# A nanobody on the HPPK surface: worked problems in CDR substitution

## The surface to be covered

The target is 2-amino-4-hydroxy-6-hydroxymethyldihydropteridine pyrophosphokinase (HPPK) from Burkholderiales, and the binder is a nanobody. The binder covers a largely greasy surface. Helices offer Ile129, Gln133, His147, Ile150 and Pro151, while loops add Pro136, Phe137, Ala154, Ala155, Ile158 and Lys160. The polar openings are few: the Lys160 charge, His147, and exposed backbone at Gln133 and Ala154.

All poses and outcomes here are computed, not measured, and an experiment might disagree with them. Numbering runs sequentially along each chain.

Target sequence: MSAAGAAAYIGIGANLGDARGNVQRAMLRLDKLKDTKLTGQSSLFRTAPVDADGDDYINAVARIETRLPPDQLLQELQALELEFGRERPYLNAPRTLDLDILLYGQQTILTDVLNVPHPRLTQRAFALIPLLQIDPFIAIPGMGAAHEFIPGIAAQAIQKL

Starting nanobody, the first incumbent: DVQLQESGGGSVQAGGSLTLSCTASGLTSSINFFGWYRQAPGKERELIATIILDDLKYYKDSVQGRFIITRDNTGDNTKSTVTLQMNRLKPEDTAVYYCNTIEIGRPGETWGQGTRVTVSS

This is the structural model for those sequences.
């Protein structure tokens, strides 16, 4: 890796406790990660839970510039989730904070623990819309321009806060 | 149904200016994406300027600083006019220009019929 970092896009979601506050605090904490700085923030959005019981989700996307390799970035994000008190007492339990790597530069990453581009990025309004708010011209490796997928998710319920 | 009507295309000399207009009707109060696309001869249609969500404006690098997108929502919430002010035009800007909108909460997207812009040397 050269001295320049890579642009990465992080999906942020919360639906437990102070969900709006948790998303906002997580957004700001991304700027404190090793070799990483926050370079863009979406608005917050409210959506219905996809695969879990509980309250509505609050979602956002962050753009970061990072010199961390993808596996190390994943480790830092998982540590941050634990710091926010992630709890799964049963399958599909509500979570305090979810952090997902949606994109990492223009790389395709397919490992046992990390899939980038995130496999459901183009299928979920709560990820795609905030991504496009930050970077409407972004391309998704192997799939083309992200904005071309909006018609397919336009019917999903989502509210900008 | 949303309907889009484009106008303002034509022929100009290099260095000249044109203003394209797109009048949208039948809009609802939802999250909207408005875009100007162009399709040059033999090329794929490309997004060149967009207004999204909270009136945020974005431009493809090839038009940044020369093109200005604006949106006017005054009056009726079901209507909007989106314009593309095109300055310092180059022969490479020759294309059919299309207006597009997507309303979140409704399936699909709406396209205008296209308006031709020709820039000669």
């Amino acid at each position: 890796m050269s001295a320049a970092g890579a642009a990465a896009y992080i999906g942020i979601g919360a639906n437990l406790g102070d969900a709006r506050g948790n998303v906002q605090r997580a957004m700001l904490r991304l700027d404190k990660l090793k070799d990483t700085k926050l370079t863009g923030q979406s608005s917050l959005f409210r959506t219905a839970p996809v695969d879990a019981d509980g309250d509505d989700y609050i979602n956002a996307v962050a753009r970061i510039e990072t010199r961390l390799p993808p596996d190390q970035l994943l480790q830092e994000l998982q540590a941050l989730e634990l710091e926010f008190g992630r709890e799964r007492p049963y399958l599909n339990a509500p979570r305090t904070l979810d952090l997902d790597i949606l994109l990492y530069g223009q790389q395709t990453i397919l490992t046992d623990v990390l899939n980038v581009p995130h496999p459901r990025l183009t299928q979920r309004a709560f990820a795609l819309i905030p991504l496009l708010q930050i970077d409407p011209f972004i391309a998704i490796p192997g799939m083309g321009a992200a904005h071309e997928f909006i018609p397919g998710i336009a019917a999903q319920a989502i509210q900008k806060l | 149904d949303v309907q889009l009507q484009e106008s303002g295309g034509g022929s100009v000399q290099a260095g000249g200016s044109l203003t394209l207009s797109c009048t949208a009707s039948g809009l609802t109060s939802s999250i909207n994406f408005f875009g100007w696309y162009r399709q040059a001869p033999g090329k794929e249609r490309e997004l060149i300027a967009t207004i999204i969500l909270d009136d945020l404006k974005y431009y493809k690098d090839s038009v940044q600083g020369r093109f200005i997108i604006t949106r006017d929502n005054t009056g009726d919430n079901t209507k909007s006019t989106v314009t593309l002010q095109m300055n310092r035009l180059k022969p490479e800007d020759t294309a059919v220009y299309y207006c597009n909108t997507i309303e979140i909460g409704r399936p699909g997207e709406t396209w205008g019929q296209g308006t031709r812009v020709t820039v000669s040397s």

## CDR1 and CDR2 over the helices

A mutant carries phenylalanine 33 to tryptophan in CDR1 and tyrosine 59 to isoleucine in CDR2. In the incumbent, Phe33 packs against target Ile129, and Tyr59 only grazes target Phe137. Is this mutant worse at binding the target than the incumbent?

Prediction: Yes, it is far worse, and the incumbent stays. The model finds no pose it can trust, so there are no new contacts to read. Tryptophan's larger ring system may not fit where phenylalanine does, but the pair is not separated.

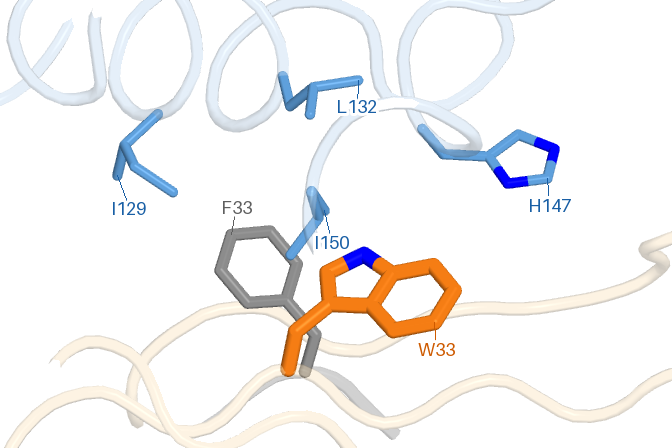
Close-up of phenylalanine 33 to tryptophan, with target residues Ile129, Leu132, His147 and Ile150; the old side chain is gray, the new one orange and the target blue. These views use one predicted model apiece and draw its polar contacts as dashes; the discussion ignores those that don't recur across predictions.

The next mutant combines threonine 50 to glutamine and tyrosine 58 to glutamine, both in CDR2, with glycine 108 to leucine in CDR3. Thr50 packs on target Pro136. Tyr58 packs on Pro136 and Phe137, and its side chain hydrogen-bonds to the backbone of Gln133. Gly108 lightly meets Pro151 and Ala154. Evaluate the trio: better binder, worse binder, or equivalent?

Prediction: Worse binder; the incumbent stays. Again no reliable pose emerges. Leucine's added bulk at 108 may crowd the surface, though any of the three substitutions could be responsible.

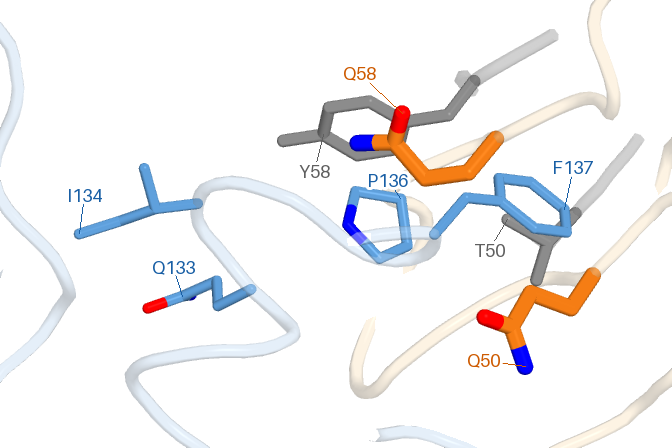
Close-up of tyrosine 58 to glutamine and threonine 50 to glutamine, with target residues Gln133, Ile134, Pro136 and Phe137.

Now take phenylalanine 33 to asparagine with aspartate 54 to glutamate in CDR2. Phe33 still packs on target Ile129, and Asp54 forms a salt bridge with target Lys160. Could I trouble you to assess whether this turns the binder into a better or a worse one?

Prediction: A far worse binder; the incumbent stays. No dependable pose is found. Glutamate keeps the negative charge, so the likelier problem is a polar asparagine replacing an aromatic ring beside Ile129, although the pair leaves this unproven.

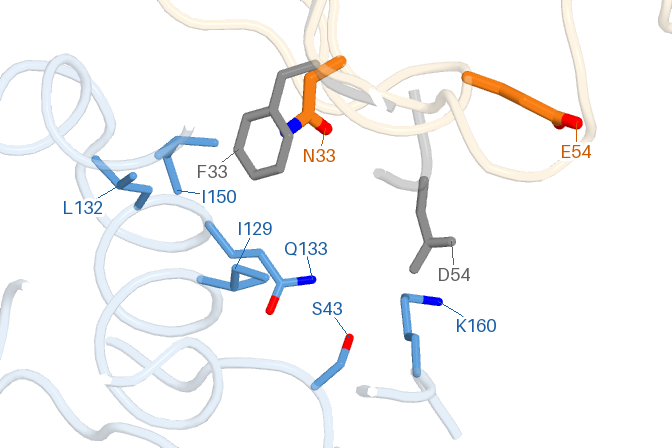
Close-up of phenylalanine 33 to asparagine and aspartate 54 to glutamate, laid onto the earlier design's pose, with target residues Ser43, Ile129, Leu132, Gln133, Ile150 and Lys160.

## CDR3 along the Ala154 loop

A mutant pairs tyrosine 59 to aspartate with glycine 105 to arginine in CDR3. Tyr59 grazes target Phe137; Gly105 makes a backbone-to-backbone hydrogen bond with target Ala154. Could these substitutions cost the binder some of its grip?

Prediction: No, the grip stays about as before, and the incumbent is kept. Asp59 still only grazes Phe137. Arg105 gives up the hydrogen bond and packs on Ala157. Elsewhere, Phe33 reaches Ile150, the salt bridge to Lys160 passes from Asp54 to Asp55, and Glu109 leaves Pro151. Gains and losses may simply offset each other.

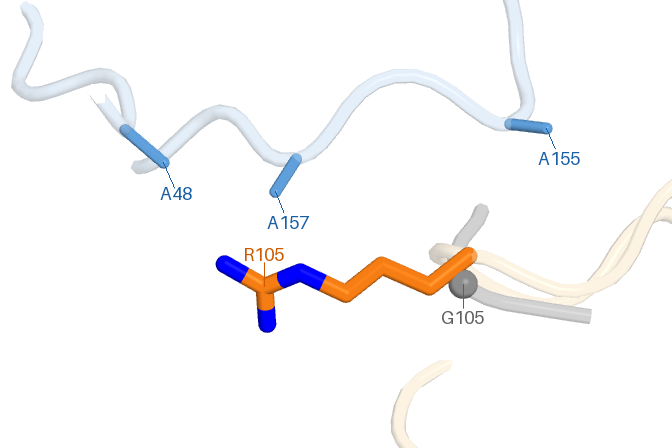
Close-up of glycine 105 to arginine, the old binder laid onto the new pose, with target residues Ala48, Ala155 and Ala157.

Three CDR3 substitutions come next: glutamate 103 to tryptophan, glycine 108 to phenylalanine and glutamate 109 to aspartate. Glu103 lightly meets target Ala154, Gly108 lightly meets Pro151 and Ala154, and Glu109 packs on Pro151. Rate the trio as a modification to the binder's binding.

Prediction: Harmful, most likely, and by a large margin; the incumbent stays. No pose can be relied on. Aspartate keeps glutamate's charge, so the two bulky aromatic rings are the likelier source of trouble, singly or together.

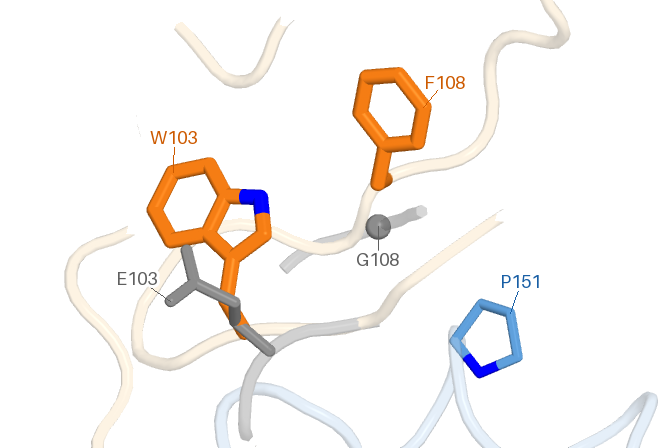
Close-up of glutamate 103 to tryptophan and glycine 108 to phenylalanine, laid onto the earlier design's pose, with target residue Pro151.

## CDR1 with CDR3, then CDR2 at Gln133

A mutant has isoleucine 31 to leucine in CDR1 and proline 107 to glycine in CDR3. Ile31 packs on target Ile158, and Pro107 on target Ala155. Is it worse at binding the target than the incumbent?

Prediction: No, it is better, and it becomes the new incumbent. Leu31 lightly meets Ile158 and Lys160, while Gly107 gains a backbone-to-backbone hydrogen bond with Ala154. Phe33 moves from Ile129 to Ile150, Ile52 adds Leu132, and Ile104 loses Ala154. Glycine lacks proline's rigid ring, which may help the chain form the new bond; leucine's share is unknown.

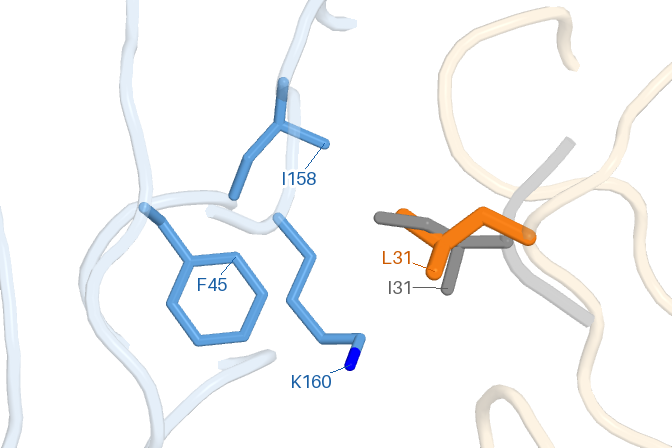
Close-up of isoleucine 31 to leucine, with target residues Phe45, Ile158 and Lys160.

On this new incumbent, leucine 56 and tyrosine 58, both in CDR2, each change to asparagine. Leu56 packs on target Gln133. Tyr58 packs on Pro136 and Phe137 and its side chain hydrogen-bonds to the Gln133 backbone. Evaluate the pair: better binder, worse binder, or equivalent?

Prediction: Better binder, by a large margin, and the new incumbent. The Asn56 side chain now hydrogen-bonds to the Gln133 backbone. Asn58 keeps its packing but not its hydrogen bond, and Leu31 packs on Lys160. A polar side chain at 56 probably suits exposed backbone better than leucine does, though the two changes are not isolated.

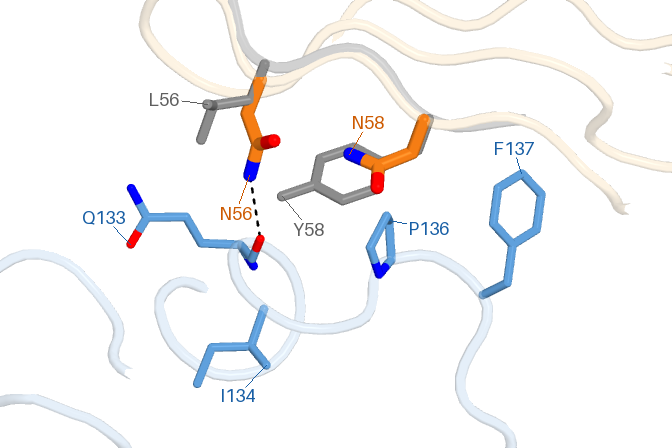
Close-up of tyrosine 58 to asparagine and leucine 56 to asparagine, with target residues Gln133, Ile134, Pro136 and Phe137.

## The CDR3 backbone and its neighbours

A mutant changes isoleucine 104 and glycine 105, both in CDR3, to leucine. Ile104 packs on target Ile129; Gly105 holds its backbone hydrogen bond to target Ala154. Could I trouble you to assess whether this makes a better or a worse binder?

Prediction: A worse binder; the incumbent stays. Leu104 packs on Ile129 and Ala154, and Leu105 keeps its bond while adding Ala157 and Ile158. Ile52 also gains Pro136. Yet Leu31 loses Ile158 and Lys160, and Arg106 loses its backbone bond to Ala154. The extra bulk at 105 may push these neighbours away.

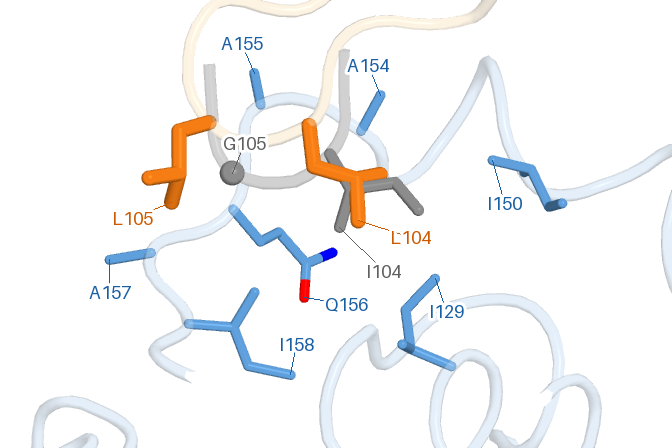
Close-up of glycine 105 to leucine and isoleucine 104 to leucine, with target residues Ile129, Ile150, Ala154, Ala155, Gln156, Ala157 and Ile158.

Next, leucine 31 returns to isoleucine and glycine 107 becomes serine. Leu31 packs on target Ile158, Gln159 and Lys160; Gly107 holds its backbone bond to Ala154. Could this cost the binder some of its grip?

Prediction: Yes, the grip loosens greatly, and the incumbent stays. Curiously, Ile31 keeps all its contacts and adds Phe45, while Ser107 keeps its bond and adds Ala155. Leu53 trades Ile129 for Lys160. These contacts do not explain the size of the drop.

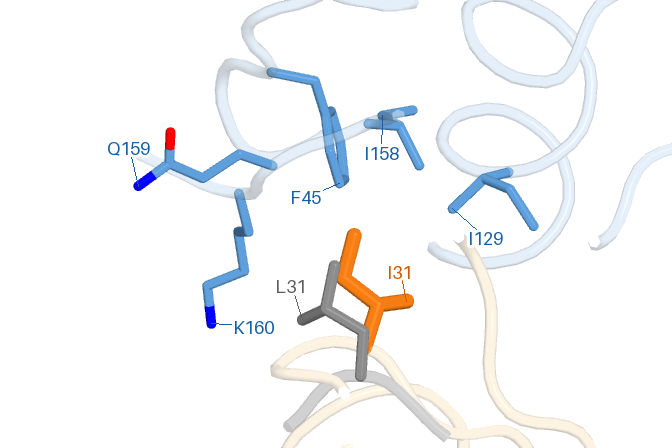
Close-up of leucine 31 to isoleucine, with target residues Phe45, Ile129, Ile158, Gln159 and Lys160.

Consider lysine 57 to isoleucine in CDR2 with arginine 106 to valine in CDR3. Lys57 has no steady contact with the target, and Arg106 offers Ala154 a backbone-to-backbone hydrogen bond. Rate the pair as a modification to the binder's binding.

Prediction: Neutral, most likely; the incumbent stays. Ile57 still touches nothing steadily, and Val106 keeps the bond. Since that bond runs through the backbone, the side chain at 106 may matter little.

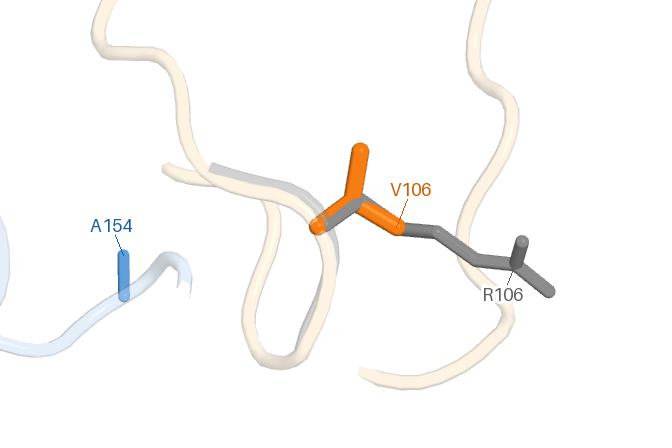
Close-up of arginine 106 to valine, with target residue Ala154.

## The CDR2 tip and the Ile129 contact

A mutant combines leucine 53 to glycine and lysine 57 to isoleucine in CDR2 with glutamate 109 to aspartate in CDR3. Leu53 packs on target Phe45, Ile129 and Gln133. Lys57 has no steady contact, and Glu109 packs on Pro151. Is this mutant worse at binding the target than the incumbent?

Prediction: No, it is better, and it becomes the new incumbent. Gly53 and Ile57 make no steady contact, and Asp109 stays on Pro151. Leu47 gains Pro136, while Ile52 and Asn56 pack on Gln133. Leu31 loses Ile158, and Asp54 loses its salt bridge to Lys160. Removing the bulk at 53 may let its neighbours settle closer, but the three changes arrive together.

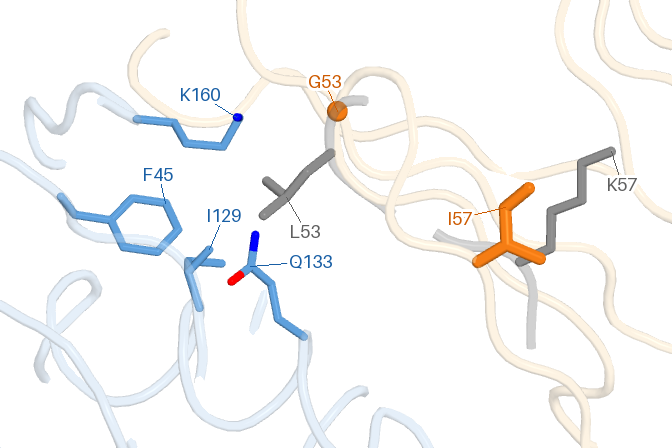
Close-up of leucine 53 to glycine and lysine 57 to isoleucine, with target residues Phe45, Ile129, Gln133 and Lys160.

Two trims follow: tyrosine 59 to phenylalanine and isoleucine 104 to valine. Tyr59 grazes target Phe137, and Ile104 packs on Ile129. Evaluate the pair: better binder, worse binder, or equivalent?

Prediction: Worse binder; the incumbent stays. Both new residues keep their old contacts, and Asp55 gains a salt bridge with Lys160. However, Leu47 loses Pro136 and Asn58 loses its hydrogen bond to the Gln133 backbone. Valine is smaller than isoleucine and may fill the space by Ile129 less well.

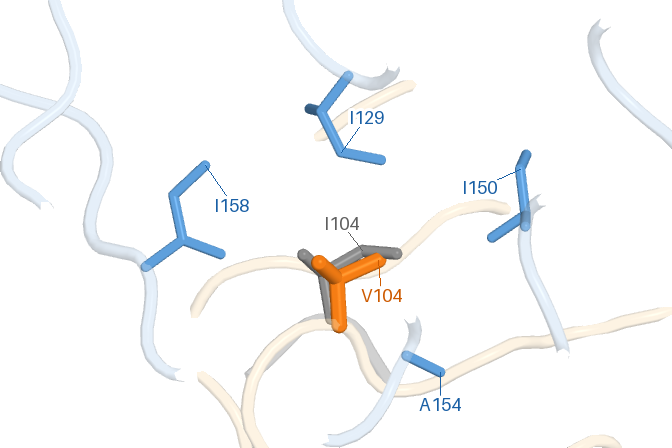
Close-up of isoleucine 104 to valine, with target residues Ile129, Ile150, Ala154 and Ile158.

## CDR1 near Phe45, with CDR3 alongside

A mutant carries leucine 31 to phenylalanine, glycine 105 to threonine and aspartate 109 to asparagine. Leu31 packs on target Phe45 and Lys160, Gly105 holds its backbone bond to Ala154, and Asp109 packs on Pro151. Could I trouble you to assess whether this gives a better or a worse binder?

Prediction: A far worse binder; the incumbent stays. The model offers no pose worth trusting. Phenylalanine may be too large for leucine's place, but the trio cannot be untangled.

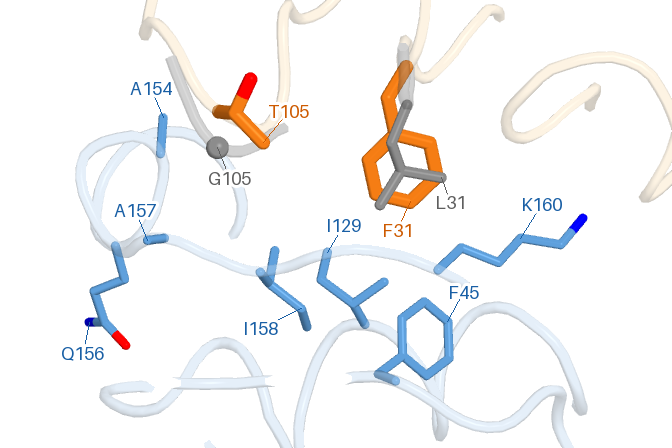
Close-up of leucine 31 to phenylalanine and glycine 105 to threonine, with target residues Phe45, Ile129, Ala154, Gln156, Ala157, Ile158 and Lys160.

Now leucine 31 becomes valine and glutamate 103 becomes glycine. Leu31 packs on target Phe45 and Lys160; Glu103 lightly meets Ala154. Could this cost the binder some of its grip?

Prediction: Yes, the grip loosens greatly, and the incumbent stays. No pose is secure. Valine is smaller than leucine and may fill the site poorly, though the loss of Glu103 could also contribute.

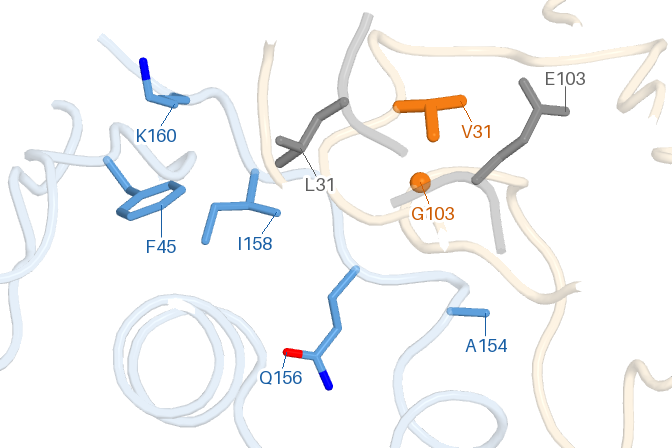
Close-up of leucine 31 to valine and glutamate 103 to glycine, with target residues Phe45, Ala154, Gln156, Ile158 and Lys160.

Take arginine 106 to lysine with aspartate 109 to glycine. Arg106 makes its backbone bond to target Ala154, and Asp109 packs on Pro151. Rate the pair as a modification to the binder's binding.

Prediction: Neutral, most likely; the incumbent stays. Lys106 keeps the bond, while Gly109 has no steady contact. The packing of residue 109 on Pro151 seems to contribute little.

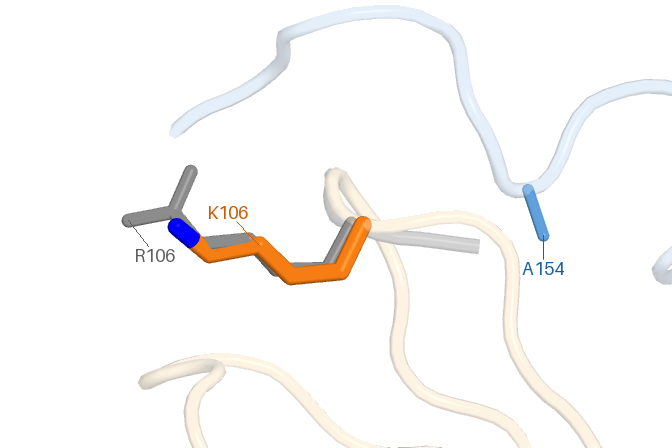
Close-up of arginine 106 to lysine, with target residue Ala154.

A mutant joins leucine 31 to glutamate, phenylalanine 33 to tyrosine and isoleucine 52 to valine. Leu31 packs on target Phe45 and Lys160, Phe33 on Ile150, and Ile52 on Leu132 and Gln133. Is it worse at binding the target than the incumbent?

Prediction: Yes, it is far worse, and the incumbent stays. No credible pose appears. Glutamate puts a charge beside greasy Phe45, which may outweigh any attraction to Lys160; the other two changes remain possible causes.

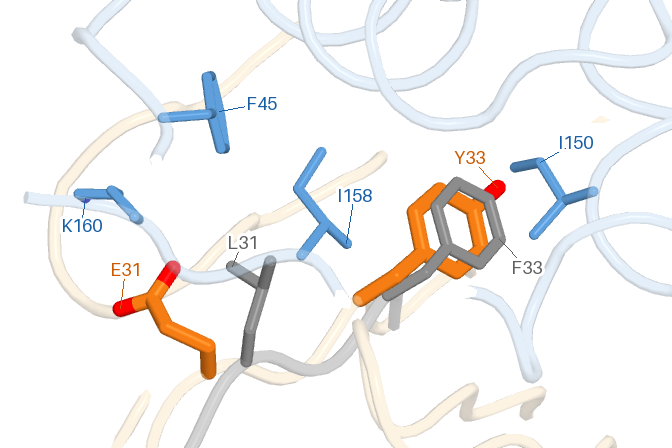
Close-up of leucine 31 to glutamate and phenylalanine 33 to tyrosine, with target residues Phe45, Ile150, Ile158 and Lys160.

## CDR2 between Gln133 and Pro136

Finally, asparagine 58 becomes valine and arginine 106 becomes methionine. The Asn58 side chain hydrogen-bonds to the target's Gln133 backbone and packs on Pro136; Arg106 holds its backbone bond to Ala154. Evaluate the pair: better binder, worse binder, or equivalent?

Prediction: Worse binder; the incumbent stays. Val58 packs on Pro136 and Phe137 but loses the hydrogen bond, which its side chain cannot make. Met106 keeps its bond. Leu47 loses Pro136 and Ile52 loses Gln133. Other changes at 106 are neutral, so suspicion falls on 58.

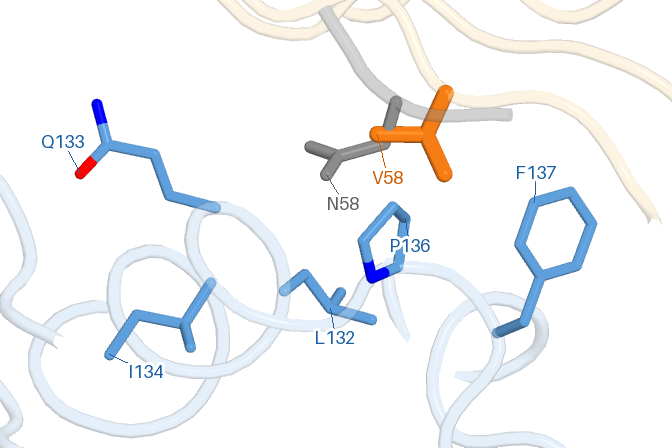
Close-up of asparagine 58 to valine, with target residues Leu132, Gln133, Ile134, Pro136 and Phe137.

## The complete design

The overall best is the mutant that brought in Gly53, Ile57 and Asp109, on top of Leu31, Gly107, Asn56 and Asn58. It is predicted to bind far better than the starting nanobody.

Final design: DVQLQESGGGSVQAGGSLTLSCTASGLTSSLNFFGWYRQAPGKERELIATIIGDDNINYKDSVQGRFIITRDNTGDNTKSTVTLQMNRLKPEDTAVYYCNTIEIGRGGDTWGQGTRVTVSS

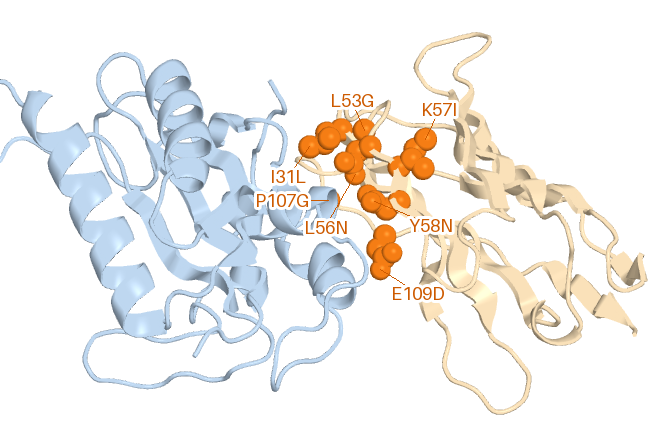
The whole final complex, target pale blue and binder pale orange, with the side chains that differ from the start as orange spheres.

## What this target wants from a binder

The predictions favor greasy side chains of the right size over the helices. Leucine at 31 is preferred: isoleucine, phenylalanine, valine and glutamate all do far worse in its place, though always with other changes. Phenylalanine at 33 follows the same pattern against tryptophan, asparagine and tyrosine. Isoleucine at 104 outranks leucine and valine, again in combinations. Ile52 and Ile102 add greasy contacts, while Tyr37, Leu47 and Lys60 cover His147, Pro136 and Phe137.

At Gln133, CDR2 needs polar side chains that can reach exposed backbone. Asparagines at 56 and 58 arrive together with the largest single gain, and valine at 58 looks costly. Glycine at 53 appears in a better trio, so contact at the CDR2 tip is not clearly needed.

Along Ala154, CDR3 works mainly through its backbone at 105, 106 and 107. Small residues are the safer choice at 105 and 107, although arginine at 105 is neutral in the starting design. Position 106 tolerates valine or lysine, and 109 tolerates glycine. Avoid bulk at 108, where leucine and phenylalanine both sit in losing combinations, and treat Glu103 with caution, since both of its replacements do too.